The starting design is a 72-residue helical minibinder that lays its first two helices against a bacterial YybH family protein.

Target sequence: MTEVFQRGDVDAVLSHYTEDAAVAFEPGKPVSGAAALRAGFEAFAAVTPVFHYDRGHDVMISGDVAVHIAPWTMTGTAPGGTAITEQGLSVATLRRQPDTTWKIAVDNPYGDHLLTAME

Starting binder: LNFLRNIIRLKFDLVKEAEEENISPEDVKEIFIKVIEQLSKAKKEGKIKNDREFRKIMQKFFKEEVEKVLNQ

This is the structural model for those sequences.
């Protein structure tokens, strides 16, 4: 379901999202619309990210709505050689389409954002 | 200092500027990559120690690269 952004075709990534999808590329700051989503995915792609989901995931389904929860880690390299590491908790809401496939309606890679501020 | 989050912010700022200045998508990609490369070099040279310095230097590189494209 959730994809690794490695030198990928941004159009192929967008095909997994509903037309009205919202994505939080920054914690707590969702954006919507094809242009905004493309910009966000292009920015992520620039660091050649490799995502790992080594701790598994939960999927909860009710009718045409599903919730996918997965901790993730990411490594990447920025242009010019800066090493990047990041981690989070992906919390995504999916909607079943008329053709029975599932697409992401809300994508929040920083689902633990408010918990990490509790210290 | 979160390099990724600043890169994301740079991209959204650049897309907004491109709409205002009619900069092509191809030039947007070029500017974005060049600014990141310059920021990586500045960080390697020890010139960026916190998010405030990062954003200051990022603005400088951003302005310079946009001006190059507008002055072709």
């Amino acid at each position: 379901m959730t994809e690794v952004f490695q030198r990928g075709d941004v159009d192929a990534v967008l095909s997994h999202y509903t037309e009205d999808a919202a994505v939080a590329f920054e914690p707590g700051k969702p954006v919507s619309g094809a242009a905004a989503l493309r910009a966000g995915f292009e920015a992520f792609a620039a660091v050649t990210p490799v995502f790992h989901y080594d701790r598994g995931h939960d999927v909860m389904i009710s009718g045409d709505v599903a919730v996918h929860i997965a901790p993730w880690t990411m490594t990447g390299t920025a242009p010019g050689g800066t090493a990047i590491t990041e981690q989070g908790l992906s919390v995504a809401t999916l909607r079943r389409q008329p053709d029975t496939t599932w697409k992401i309606a809300v994508d929040n890679p920083y689902g633990d954002h408010l918990l990490t501020a509790m210290e | 200092l979160n390099f990724l989050r600043n890169i994301i912010r740079l991209k959204f700022d650049l897309v907004k500027e491109a709409e205002e200045e009619n900069i092509s998508p191809e030039d947007v990609k070029e500017i974005f990559i060049k600014v990141i490369e310059q920021l990586s070099k500045a960080k390697k040279e020890g010139k960026i120690k916190n998010d405030r310095e990062f954003r200051k230097i990022m603005q400088k590189f951003f302005k310079e690269e946009v001006e190059k494209v507008l002055n072709q």

Binder helix 1 sets Leu4, Ile8 and Phe12 on a largely nonpolar target surface that includes Phe25, Ala43 and Phe44, with salt bridges along its edges. Helix 2 runs past the target's Pro79 loop. All structures here are computed, and the effects on binding are read from those models, not measured.

## Mutant 1: E26K

E26K is predicted to bind about as well as the starting design, our first baseline. Neither glutamate nor lysine holds a steady target contact from this helix 2 position, which probably explains why the charge reversal goes unnoticed. Glu26 stays.

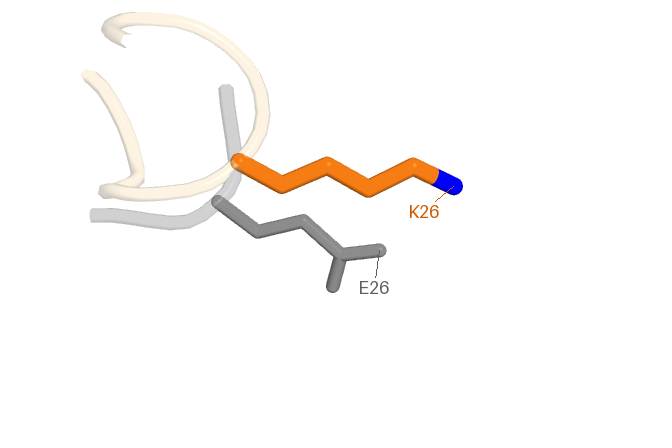
E26K, with no target residue near enough to draw; close-ups show old side chains in gray, new ones in orange and target residues in blue. In every panel, a dashed line is a polar contact in that particular model; a bond that most other predictions lack is treated as absent in the text.

## Mutant 2: I33M

If we introduce I33M, predicted binding holds steady. Methionine rests on target Pro79 as isoleucine does, while binder Leu4 loses touch with target Val47. The longer chain finds no new partner, and Ile33 stays.

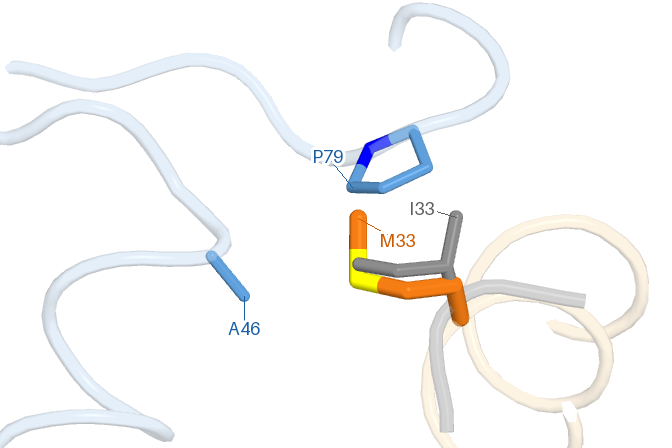
I33M beside target Ala46 and Pro79.

## Mutant 3: L4F

With L4F, the binder is expected to bind better. Leucine sits against target Phe44, Val47, Met74 and Glu86; phenylalanine keeps these and also reaches Ile84. The ring likely fills this mostly hydrophobic pocket more completely. This becomes the baseline.

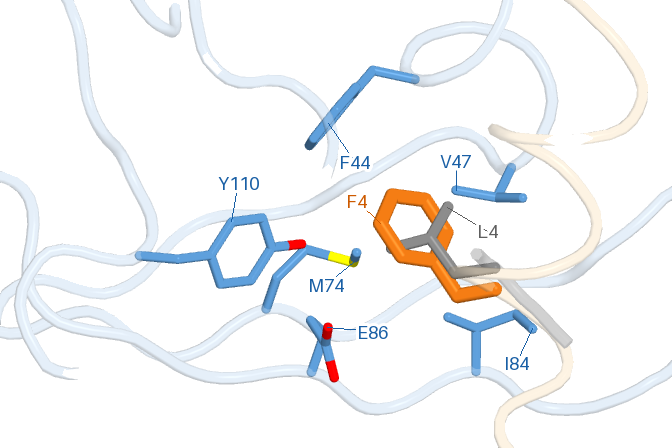
L4F among target Phe44, Val47, Met74, Ile84, Glu86 and Tyr110.

## Mutant 4: R5N/E37S/S40Y

Binding-wise, R5N/E37S/S40Y is predicted to be badly impaired, with no reliable docked arrangement. In the baseline, binder Arg5 forms a salt bridge with target Glu86, Glu37 leans on target Pro79, and Ser40 hydrogen-bonds to target Thr82. Asparagine lacks the charge and tyrosine may crowd the loop, but the blame can't be divided. All three edits are dropped.

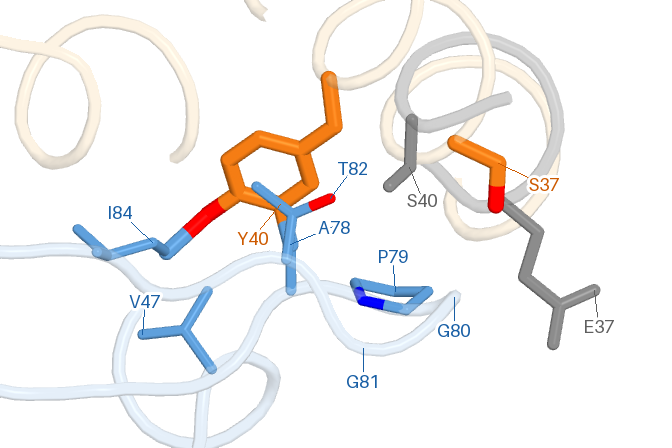
S40Y and E37S near target Val47, Ala78 through Thr82, and Ile84.

## Mutant 5: F4I/F32L/I36W

F4I/F32L/I36W should bind far more loosely, according to the prediction, and its placement is uncertain. It removes the binder's ring from the Phe44 pocket and another from over target Ala43 and Ala46, while adding bulk beside target Pro79. Any of these could be responsible, and none is kept.

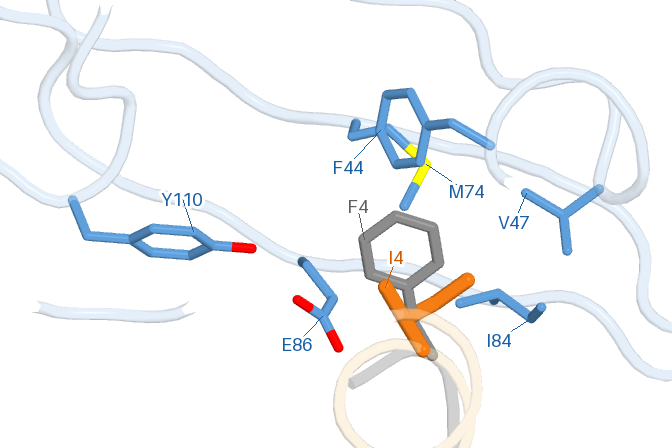
F4I with target Phe44, Val47, Met74, Ile84, Glu86 and Tyr110.

## Mutant 6: F3A

Introduce F3A and we see much looser predicted binding. Binder Phe3 covers target Ala78, Thr82 and Ile84, and with only a methyl group there the model cannot settle on a pose. The ring looks like an anchor for the start of helix 1, so it stays.

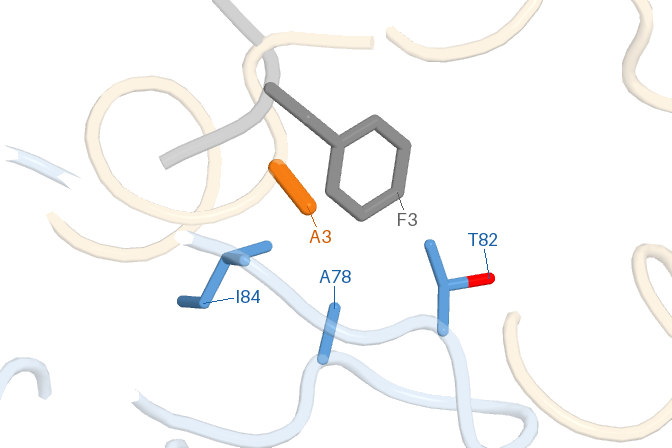
F3A facing target Ala78, Thr82 and Ile84.

## Mutant 7: N2D/R5V/I8L

If N2D/R5V/I8L is made, modelled binding is far worse, with no trustworthy pose. Binder Asn2 and Arg5 both engage target Glu86, so the edits remove a positive charge and add a negative one near that acid. Leucine also reshapes the side chain that meets target Phe25, Ala43 and Phe44. Repulsion and poor fit are both plausible, and the baseline stands.

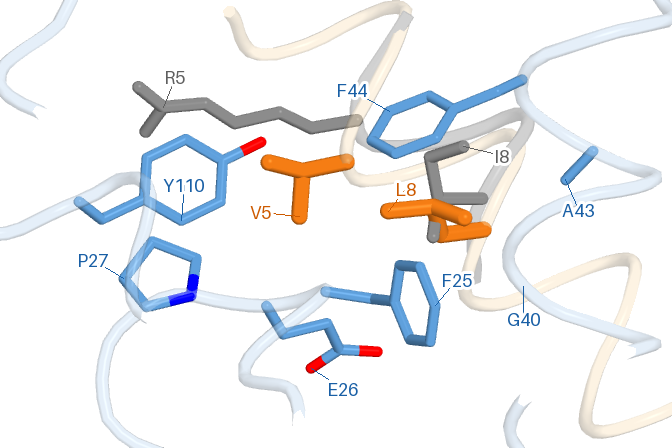
I8L and R5V with target Phe25, Glu26, Pro27, Gly40, Ala43, Phe44 and Tyr110.

## Mutant 8: N2Q/I33V/E37L

Predicted binding for N2Q/I33V/E37L is essentially unchanged. Gln2 gives up the hydrogen bond to target Glu86, Val33 only grazes target Pro79, and Leu37 takes over glutamate's contact with that proline. These positions seem tolerant, though gains and losses could be cancelling. Nothing carries forward.

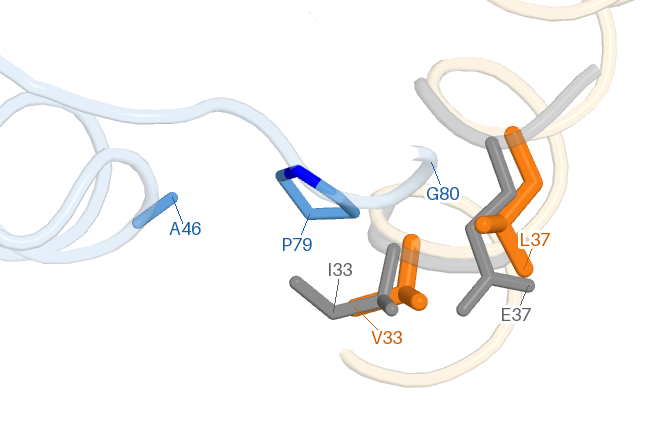
E37L and I33V near target Ala46, Pro79 and Gly80.

## Mutant 9: F32A

F32A is predicted to bind much more loosely, with no dependable docking. Binder Phe32 lies over Ala43 and Ala46 on the target's helix. Such small residues leave room for a large partner, and alanine probably can't span the gap. The ring may also brace the binder's own helices, and it is retained.

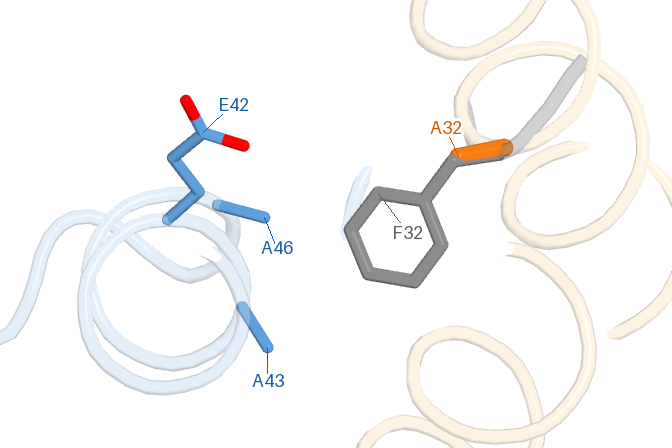
F32A laid onto the earlier design's pose, beside target Glu42, Ala43 and Ala46.

## Mutant 10: R5V

With R5V alone, we see looser predicted binding. Arginine lies along target Pro27 and Tyr110 and pairs with Glu86, whereas valine makes no lasting contact, presumably for want of length and charge. Binder Ile8 picks up target Glu26 and binder Lys29 bridges to target Glu42, without making up the loss. The drop is smaller than in mutant 7, suggesting that the other edits there added harm. Arg5 stays.

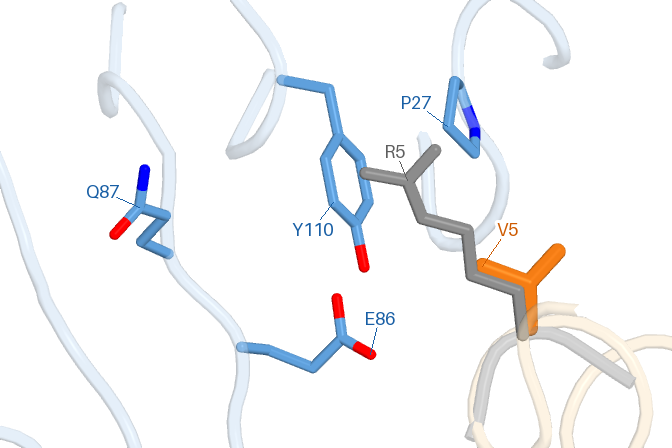
R5V near target Pro27, Glu86, Gln87 and Tyr110.

## Mutant 11: I36V

Make I36V and the binder is expected to bind better. Valine still touches target Pro79. Meanwhile binder Ser40 gains a hydrogen bond to the target's Gly81 backbone, binder Arg9 settles against target Glu26, and binder Phe32 leaves target Ala46. The smaller side chain may let helix 2 seat more comfortably on the loop. This is the new baseline.

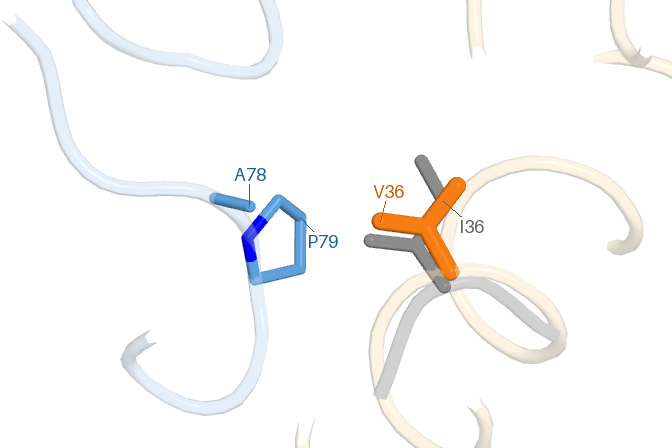
I36V beside target Ala78 and Pro79.

## Mutant 12: P25F

Binding-wise, P25F is computed to be unchanged. The binder's helix 2 proline has no steady contact, and phenylalanine just brushes target Ala35. Binder Arg9 gains a salt bridge to target Glu26, while Ser40 loses backbone hydrogen bonds to target Gly80 and Gly81. The edit is not adopted.

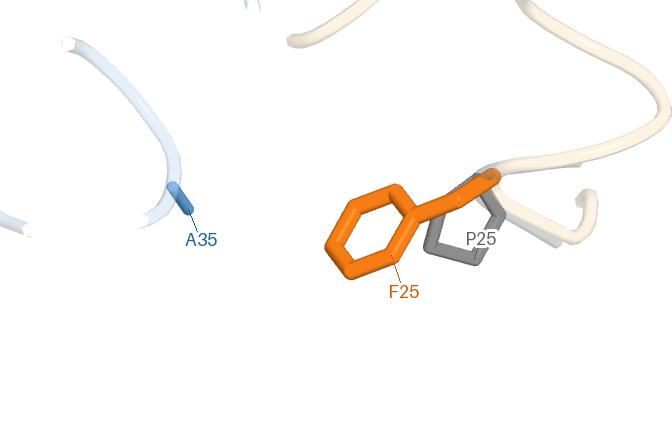
P25F next to target Ala35.

## Mutant 13: V36T

V36T is predicted to bind just like the baseline. Threonine has nearly valine's shape and keeps the contact with target Pro79, suggesting that size matters more here than polarity. Binder Phe32 regains target Ala46, and Ser40 loses its bonds to the target backbone from Gly80 to Thr82 at no apparent net cost. Val36 stays.

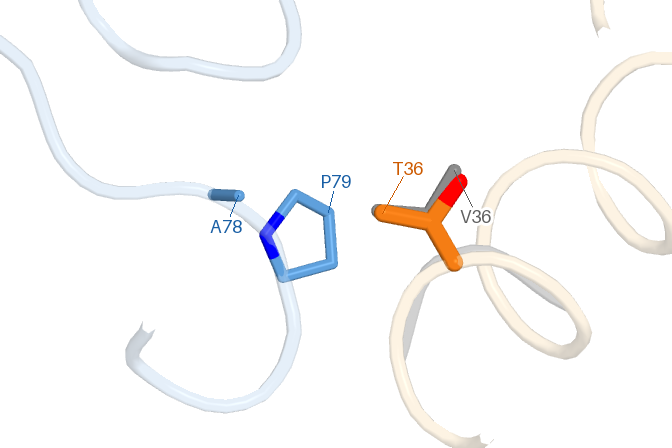
V36T beside target Ala78 and Pro79.

## Mutant 14: F3L

If we introduce F3L, predicted binding loosens sharply. Leucine still meets target Thr82 and Ile84 but misses Ala78. Binder Ser40 also loses its bond to target Gly80, while Phe32 regains target Ala46. Taken with F3A, this suggests the site needs the breadth of a ring and that hydrophobicity alone won't do. Phe3 is kept.

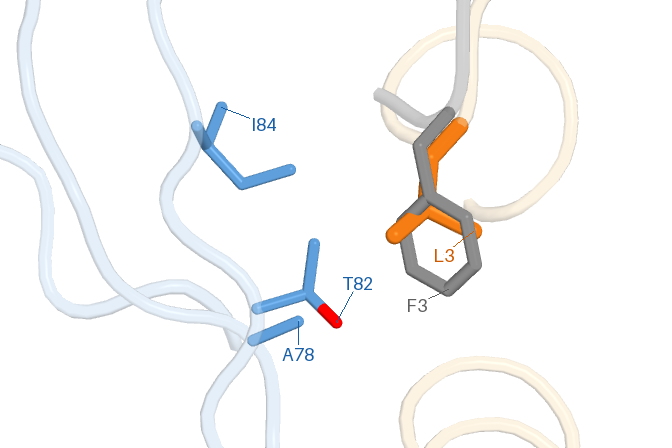
F3L facing target Ala78, Thr82 and Ile84.

## Mutant 15: K11M/Q59K/F62Q

If K11M/Q59K/F62Q is made, modelled binding is better. Met11 keeps lysine's contacts with target Ala39 and Ala43 but gives up the salt bridge to Glu42, and an uncharged chain may suit those alanines. Positions 59 and 62, in binder helix 3, hold no steady target contact before or after, though they could act through the fold, so no single edit gets the credit.

Elsewhere, binder Phe32 regains target Ala46, Arg9 stops packing against target Glu26, and Ser40 loses its bonds to target Gly80 and Gly81. All three edits join the baseline.

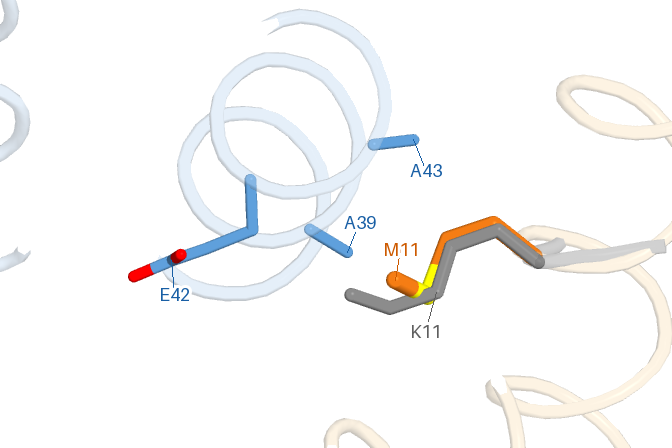
K11M with target Ala39, Glu42 and Ala43.

## Mutant 16: E20K/P25F/I57L

For E20K/P25F/I57L, expected binding is unchanged. Binder positions 20 and 57 stay clear of the target. Unlike proline, the new Phe25 lies against target Arg38, Ala39 and Glu42, yet the added contact brings no net benefit. The baseline is unaltered.

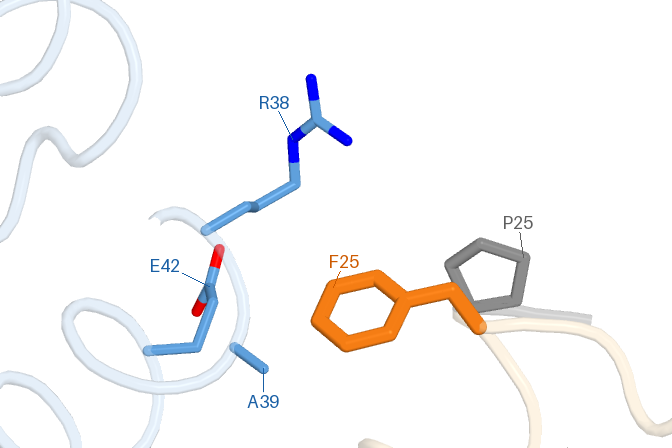
P25F against target Arg38, Ala39 and Glu42.

## Mutant 17: P25F

P25F alone on this baseline is also predicted to bind about equally well. The ring again meets target Arg38, Ala39 and Glu42, so the companion edits in mutant 16 were probably not masking a gain. This largely charged rim may offer an aromatic group little. Pro25 stays.

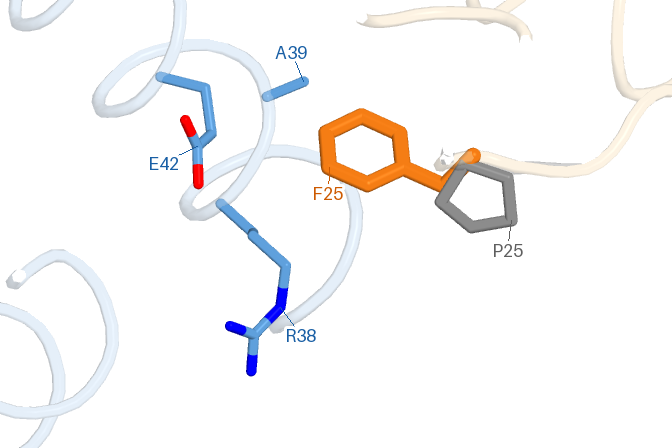
P25F beside target Arg38, Ala39 and Glu42.

## What this target wants

The best design is mutant 15, carrying L4F/K11M/I36V/Q59K/F62Q. It has a confidently modelled interface and is predicted to bind far better than the start.

Final binder: LNFFRNIIRLMFDLVKEAEEENISPEDVKEIFIKVVEQLSKAKKEGKIKNDREFRKIMKKFQKEEVEKVLNQ

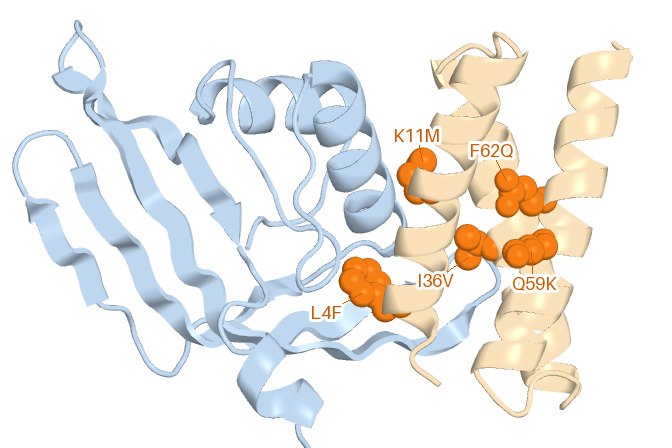
The final complex, with the target in pale blue, the binder in pale orange and side chains that differ from the start as orange spheres.

The predictions favor aromatic anchors on the binder: Phe3 over target Ala78, Thr82 and Ile84, Phe4 in the pocket by target Phe44 and Met74, and Phe32 over target Ala43 and Ala46. Binder Ile8 and Phe12 extend this nonpolar face toward target Phe25, though neither was varied alone. Position 5 does best with a long, positive side chain reaching target Glu86, and position 36 with a small branched one beside target Pro79. Methionine fits at position 11, with the caveat that it arrived alongside other edits.

Binder positions 25, 26, 33 and 37 look permissive, and the extra loop hydrogen bonds from Ser40 seem dispensable. What the models warn against is shrinking Phe3 or Phe32, or giving up Arg5. Bulky residues at positions 36 and 40 and an acid at position 2 also deserve caution, although that evidence comes only from combined edits.